# Nanobody designs against a DUF3630 family protein

The target was a DUF3630 family protein from Gammaproteobacteria. Its binding site combined a helix bearing two methionines, a neighboring strand and the adjoining loops.

Target sequence: MSYDANFDQTRLDQLAEQYLADNQVEGEVFFLSDSDDNRLDHARWQFEETEHDSLKGSGFKMHLMELLDTLLVYRAEHGKPNASQGVVKVCGRDLAIEWLPRGKFEELRNA

Starting nanobody: EVQLVESGGGLVQPGRSLTLSCAASGFAGNVDDGGWYRQAPGKQRELVAAIDDDGTYYIDSVRGRFTISRDNAKNSIYLQMNSLRPEDTALYYCARYPYTPRSNEERLYWGQGTQVTVSS

Folding the sequences together gives this model.
């Protein structure tokens, strides 16, 4: 099947509409696949404590983690560059994804 | 290695109850956040219920009928499903993300699924 350039953002927009409509949350979720199966291995949640608390118990974390797992597999299956790690930026009611070069997550983890 | 084993599925009549279990093995550490997803034939996988230290979440179609819980001593989470309806028929998956104390990092693990079929 041909690559859908809107695959990631369409799904992120749906998740944001479901969970972020009434929240003014800002933060970043860094994620990584470090295995041969291209599945999500790690995610690091970089939010202020009060903003992280507003997302607990909502189902947002579970859905985003599942979506990241899906996006990783999709991107790798289509041979796109930078398919092993990235960051999701949460800005108010919006989600955006940036795919990162290999090794970048480890730099941010150690900073 | 961490493995998740779901159990408790089966064929039941409408209005009956089932309890699903998700036991983690090979994991060293505390009981963690997790949830249950389901996928009916031809449909996308959907979150059903989730649990963390601060509370529980349910989708509207199951609220009041399903209860998620956990047992830290058994490294397990459960889904009590009451008043089952034919539309609850699906393959049910648990997902767990064990917390690492050193950081706010999480990793997602999936079970293989357990079938729930609700029909007369």
């Amino acid at each position: 099947m041909s690559y859908d350039a809107n695959f990631d953002q369409t799904r992120l927009d749906q998740l944001a509409e479901q969970y972020l409509a009434d929240n003014q949350v800002e933060g970043e979720v860094f994620f990584l696949s470090d295995s041969d199966d291209n599945r999500l291995d790690h995610a690091r949640w970089q939010f202020e404590e009060t903003e992280h608390d507003s997302l607990k118990g909502s189902g947002f974390k579970m859905h985003l983690m599942e979506l990241l797992d899906t996006l990783l597999v999709y991107r790798a299956e289509h041979g796109k560059p930078n398919a092993s790690q990235g960051v999701v930026k949460v800005c108010g009611r919006d989600l955006a994804i940036e795919w990162l070069p290999r090794g970048k997550f480890e730099e941010l983890r150690n900073a | 290695e961490v493995q998740l084993v779901e159990s408790g599925g089966g064929l039941v009549q409408p209005g009956r109850s089932l309890t699903l279990s998700c036991a983690a093995s090979g994991f060293a550490g505390n009981v963690d956040d997790g949830g249950w997803y389901r996928q009916a034939p031809g449909k996308q996988r959907e979150l059903v219920a989730a649990i963390d230290d601060d509370g529980t979440y349910y989708i509207d179609s199951v609220r009041g009928r399903f209860t998620i819980s956990r047992d830290n001593a058994k490294n397990s989470i459960y889904l009590q499903m009451n008043s089952l309806r034919p539309e609850d028929t699906a393959l049910y998956y648990c997902a767990r993300y064990p917390y690492t104390p050193r950081s706010n990092e999480e990793r997602l693990y999936w079970g293989q699924g357990t079938q729930v079929t609700v029909s007369s």

All structures and binding effects described here came from computation, not measurement. Residues are numbered sequentially along each chain, without an antibody numbering scheme.

At the start, the binder's framework residues Tyr37 and Leu47 lay against target Met62. Its second complementarity-determining region (CDR2) met the target loop from Lys56 to Gly59, and CDR3 reached both helix and strand. Each design was made from and compared with the parent, the best design up to that point.

## Valine in place of Ala95, phenylalanine in place of Leu108

With valine in place of Ala95 and phenylalanine in place of Leu108, both in CDR3, predicted affinity was about the same. Position 95 had no stable contact before or after. Phe108 kept leucine's contacts with target Leu40 and Met65, reached Asp41, His42 and Ala43, and formed a backbone hydrogen bond with Asp41. Binder Arg102, however, came near the like-charged target Arg44, which may have offset these gains. Neither edit was kept.

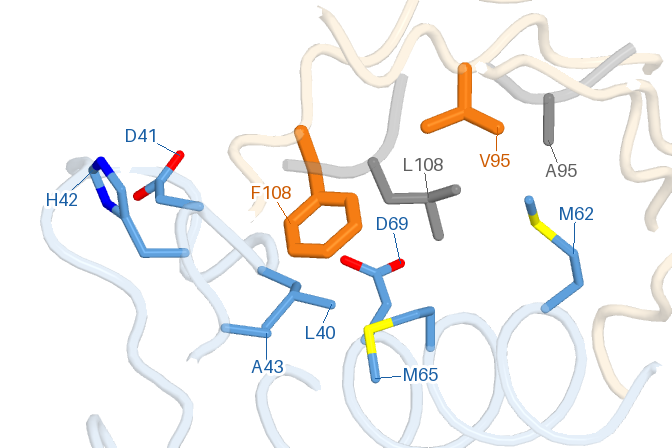
Phenylalanine in place of Leu108 and valine in place of Ala95, with old side chains gray, new ones orange, and target residues including Leu40, Asp41 and Met65 blue. Each close-up shows one of several predicted models, with close polar atoms joined by dashes; a bond that most other predictions lack is treated as absent in the text.

## Threonine in place of Tyr57

The design with threonine in place of Tyr57, in CDR2, was predicted to bind more weakly. The tyrosine had rested against target Tyr19, Ser58 and Gly59, a surface that threonine was probably too short to cover. The new complex could not be modelled reliably, so this explanation remained tentative. Tyr57 stayed.

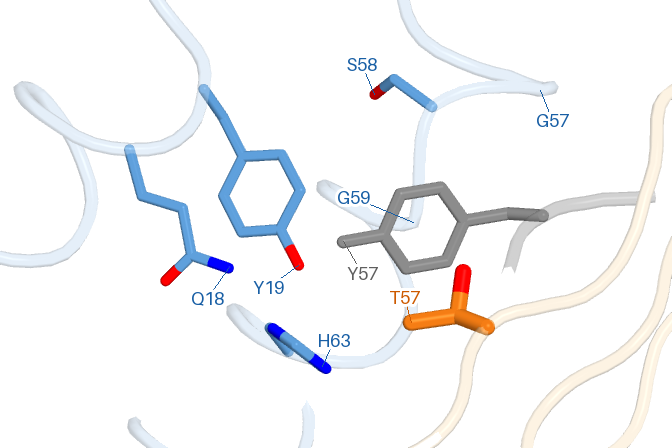
Threonine in place of Tyr57, with target Tyr19, Ser58 and Gly59.

## Aspartate in place of Glu105

Aspartate in place of Glu105, in CDR3, left predicted affinity essentially unchanged. Glutamate had touched target Arg44 and formed a salt bridge with Arg109. The shorter aspartate touched both and paired with Arg44 instead, suggesting that either acid could find a positive partner here. The parent was retained.

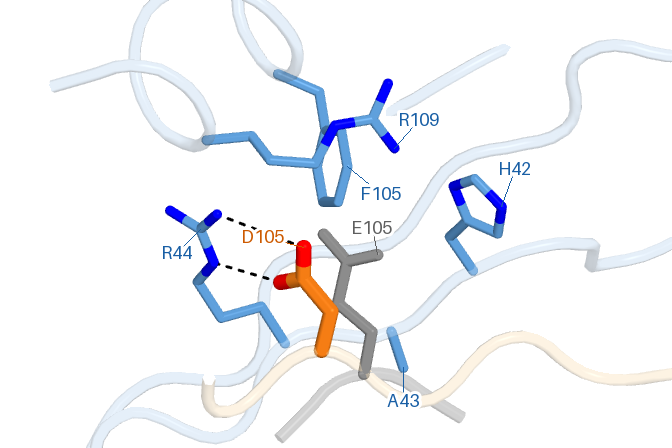
Aspartate in place of Glu105, with target Arg44 and Arg109.

## Isoleucine in place of Leu108

Isoleucine in place of Leu108 was expected to enhance affinity. This CDR3 residue still contacted target Leu40 and Met65, and it added His42 and a backbone hydrogen bond with Asp41. In the framework, Gln44 gained contact with target Arg11 and Trp110 with Met65.

Phenylalanine had made the same backbone bond without a net benefit, so that bond alone seemed an incomplete explanation. Isoleucine branches close to the backbone and favors extended conformations, which may have suited pairing with the target strand. This design became the parent.

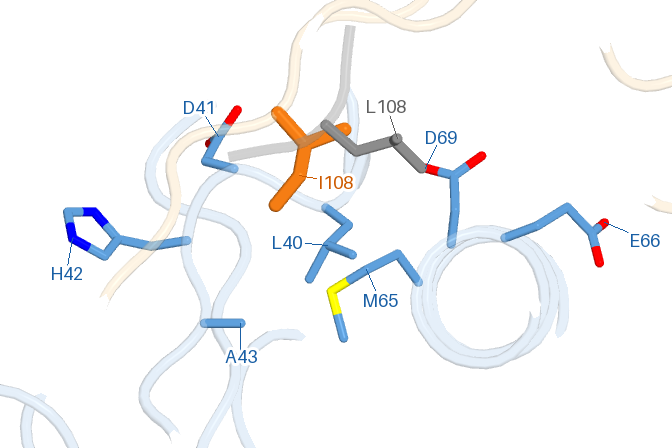
Isoleucine in place of Leu108, with target Leu40, Asp41, His42 and Met65.

## Histidine in place of Arg107, phenylalanine in place of Ile108

Predicted affinity decreased sharply with histidine in place of Arg107 and phenylalanine in place of Ile108. In the parent, both CDR3 residues had hydrogen-bonded to the backbone of target Asp41 and touched His42. The edited binder could not be placed with confidence, and this design alone could not apportion the loss between the edits. Both were dropped.

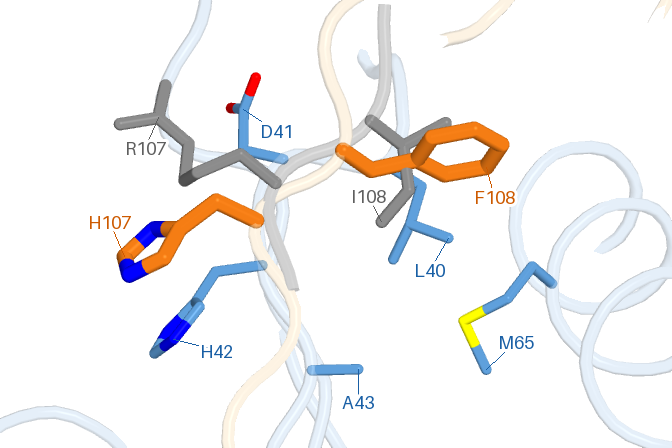
Histidine in place of Arg107 and phenylalanine in place of Ile108, with target Leu40, Asp41, His42 and Met65.

## Histidine in place of Arg107

On its own, histidine in place of Arg107 was strongly disfavored by the calculation. Histidine still touched target His42 but lost the hydrogen bond to Asp41. Framework contacts also disappeared, including the salt bridge from binder Arg45 to target Glu66. This edit was therefore sufficient for a large predicted loss, perhaps because arginine helped to seat the wider interface. Arg107 was retained.

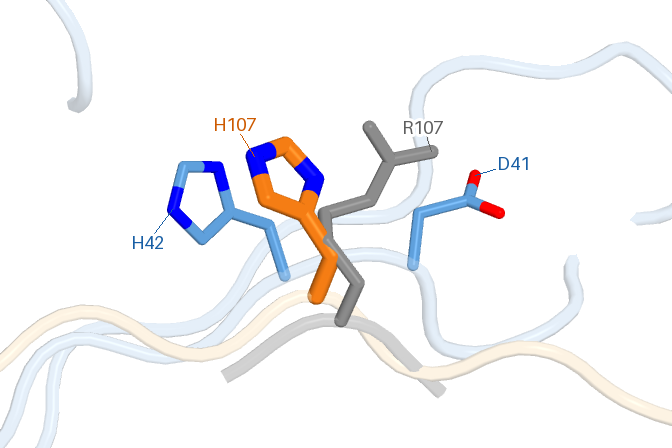
Histidine in place of Arg107, with target Asp41 and His42.

## Leucine in place of Glu106

With leucine in place of Glu106, in CDR3, predicted affinity was far lower. Glutamate had formed a backbone hydrogen bond with target Ala43 and a salt bridge with Lys61. Leucine removed the charge and perhaps offered no well-fitting contact in return, although there was no dependable structure to confirm this. The edit was discarded.

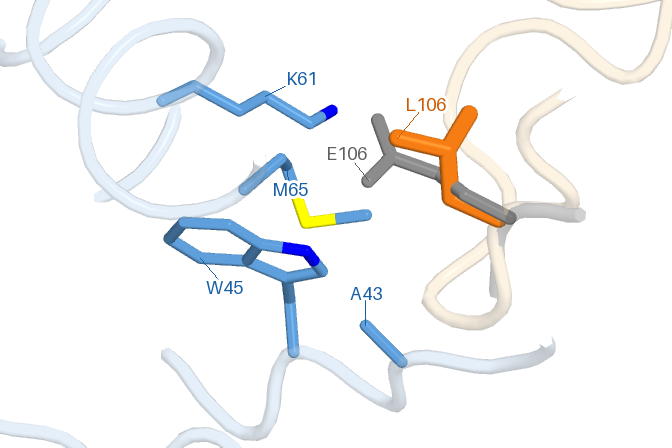
Leucine in place of Glu106, with target Ala43, Trp45, Lys61 and Met65.

## Lysine in place of Arg107

Lysine in place of Arg107 was expected to reduce affinity. Like histidine, it kept contact with target His42 and lost the hydrogen bond to the Asp41 backbone. Positive charge alone was apparently insufficient, and both replacements pointed to a role for arginine's long reach and flat, hydrogen-bonding guanidinium group. The parent was unchanged.

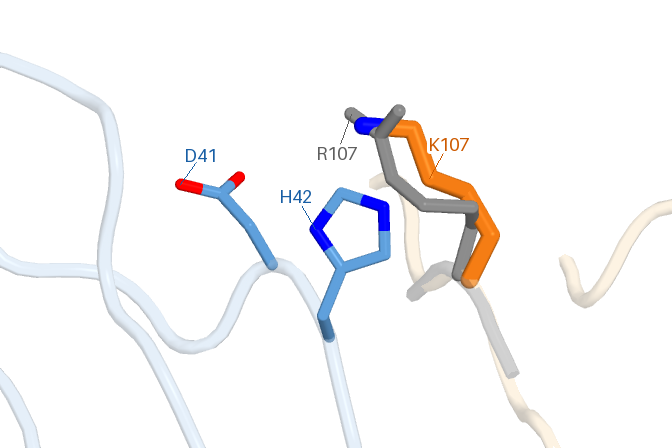
Lysine in place of Arg107, with target Asp41 and His42.

## Tyrosine in place of Glu106

The design carrying tyrosine in place of Glu106 was predicted to bind more tightly. The backbone bond to target Ala43 persisted, while the salt bridge gave way to packing against Trp45, Lys61 and Met65. A negative charge was thus dispensable. The broad ring plausibly fitted the tryptophan, the methionine and the lysine's hydrocarbon stem in a way that leucine could not. Tyr106 was carried forward.

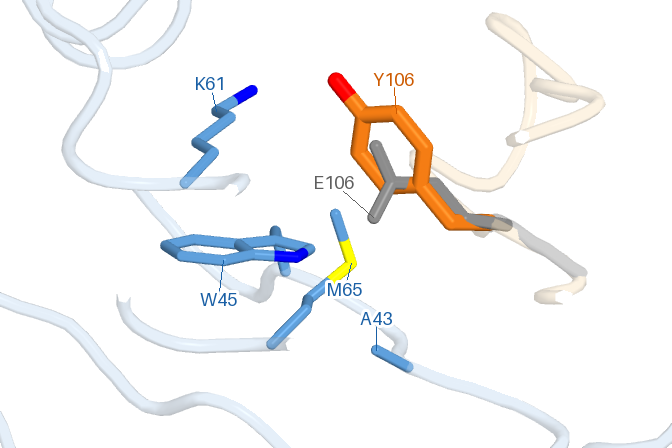
Tyrosine in place of Glu106, with target Ala43, Trp45, Lys61 and Met65.

## Valine in place of Tyr97, glutamine in place of Tyr99

Valine in place of Tyr97 and glutamine in place of Tyr99, both in CDR3, made little difference to predicted affinity. Val97 held on to target Met62 but no longer reached Met65, and position 99 had no lasting contact in either form. Gains elsewhere, including a salt bridge from binder Asp33 to target Lys61, may have compensated. Neither edit was adopted.

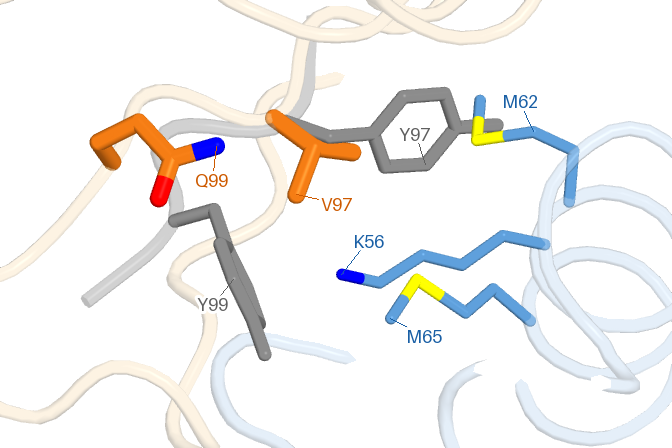
Valine in place of Tyr97 and glutamine in place of Tyr99, with target Lys56, Met62 and Met65.

## Threonine in place of Ser103

The calculation was largely indifferent to threonine in place of Ser103, in CDR3. Both residues only grazed target Arg44, so the added methyl group probably had little to engage. Serine remained.

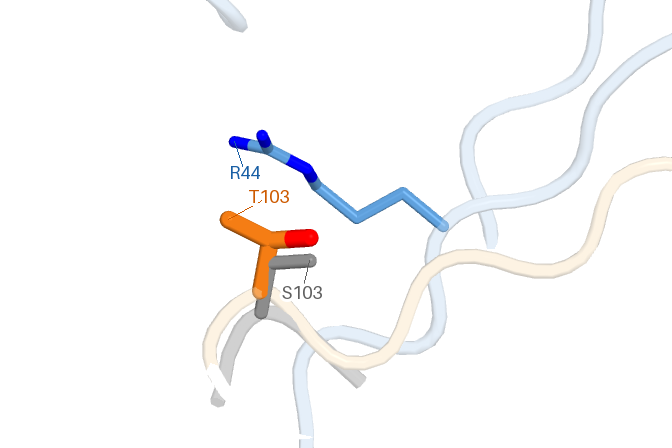
Threonine in place of Ser103, with target Arg44.

## Leucine in place of Val31

Predicted affinity increased with leucine in place of Val31, in CDR1. Neither residue made a persistent contact with the target, so the contacts did not explain the gain. An effect on the binder's own loop packing was one possibility. Leu31 joined the parent.

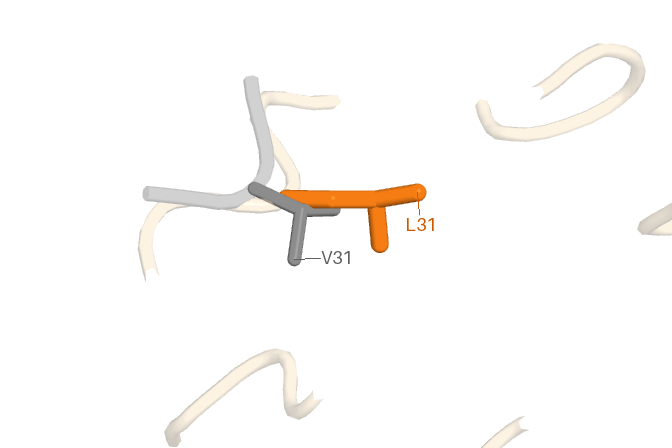
Leucine in place of Val31, with no target residue near enough to be drawn.

## Threonine in place of Tyr106

Threonine in place of Tyr106 lowered predicted affinity. Threonine preserved the backbone bond to target Ala43 and the contact with Met65, and it hydrogen-bonded to Trp45. It lacked the ring's packing against Trp45 and Lys61, which appeared to be worth more than the new polar contact. Tyr106 was kept.

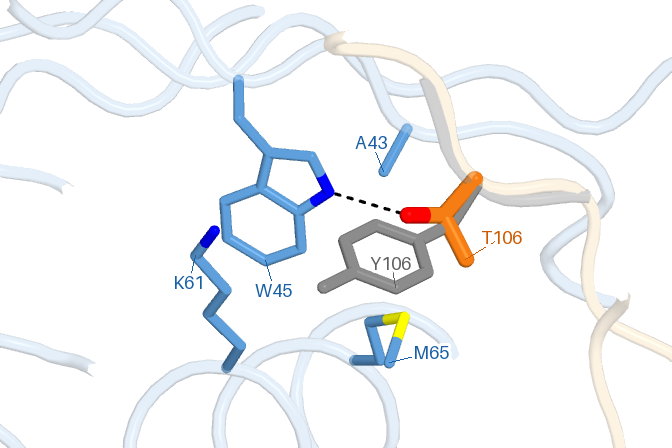
Threonine in place of Tyr106, with target Ala43, Trp45, Lys61 and Met65.

## Phenylalanine in place of Tyr97, glutamine in place of Pro98

Together, phenylalanine in place of Tyr97 and glutamine in place of Pro98 were favored by the calculation. Phe97 lay against target Met62 and Met65, as tyrosine had, while position 98 had no stable contact before or after. Binder Trp110 gained contacts with target Leu40 and Met65, and binder Leu47 with Gly59, although Tyr57 and Glu105 of the binder lost polar interactions.

A ring without a hydroxyl may have suited the methionines, or removing proline may have let CDR3 settle differently. Neither edit was tested alone, and both were carried forward.

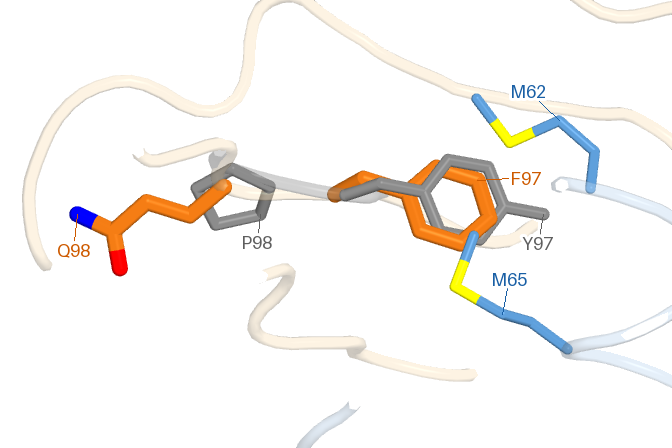
Phenylalanine in place of Tyr97 and glutamine in place of Pro98, with target Met62 and Met65.

## Tryptophan in place of Asp54

Predicted affinity held roughly steady with tryptophan in place of Asp54, in CDR2. Tryptophan still touched target Lys56 but gave up the salt bridge to it, while binder Tyr57 gained packing against target Tyr19. These changes may have balanced out. Asp54 stayed.

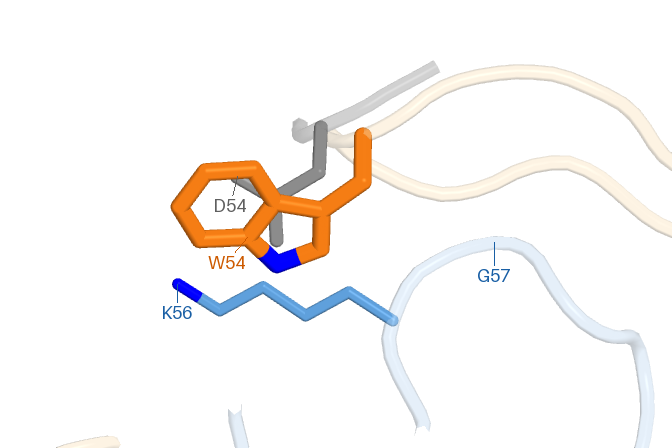
Tryptophan in place of Asp54, with target Lys56 and Gly57.

## Serine in place of Phe97

With serine in place of Phe97, the design was predicted to bind more weakly. The ring had spanned target Met62 and Met65, whereas serine only brushed Met65. Binder Leu47 also lost contact with Met62. A small polar side chain probably left this hydrophobic patch poorly covered, and the edit was not kept.

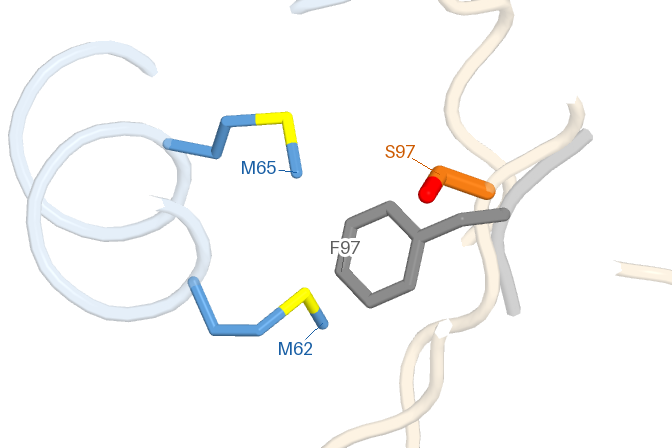
Serine in place of Phe97, with target Met62 and Met65.

## The resulting design and the target's preferences

The best design overall carried leucine in place of Val31, phenylalanine in place of Tyr97, glutamine in place of Pro98, tyrosine in place of Glu106 and isoleucine in place of Leu108. It was predicted to bind far more tightly than the start, and its interface was modelled with confidence.

Final nanobody: EVQLVESGGGLVQPGRSLTLSCAASGFAGNLDDGGWYRQAPGKQRELVAAIDDDGTYYIDSVRGRFTISRDNAKNSIYLQMNSLRPEDTALYYCARFQYTPRSNEYRIYWGQGTQVTVSS

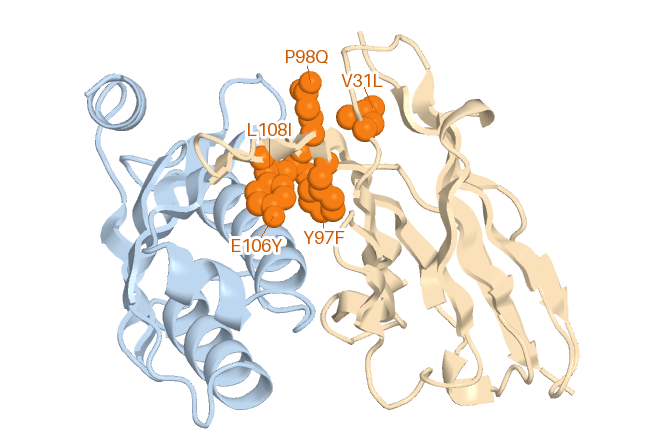
The whole final complex, with the target pale blue, the binder pale orange and the side chains that differ from the start as orange spheres.

The predictions favored a binder whose CDR3 paired with the target strand while covering the neighboring methionines. Binder Asn104, Tyr106 and Ile108 made backbone hydrogen bonds with target Trp45, Ala43 and Asp41, respectively. Along this stretch, the preferred side chains were an aromatic tyrosine at 106, arginine at 107 and a branched, hydrophobic isoleucine at 108, with either acid tolerated at 105.

Over target Met62 and Met65, the predictions favored a hydrophobic residue at binder position 97, best as phenylalanine alongside Gln98. Framework Tyr37, Leu47 and Trp110 added packing and Arg45 paired with target Glu66 and Asp69, although these binder positions were never varied. Leucine was preferred at 31 without a direct contact, and the edits tried at 54 and 103 mattered little.

The choices predicted to cost the most affinity were histidine at 107 and leucine at 106. The calculation also disfavored lysine at 107 and small polar side chains in place of the aromatic rings at 57, 97 and 106.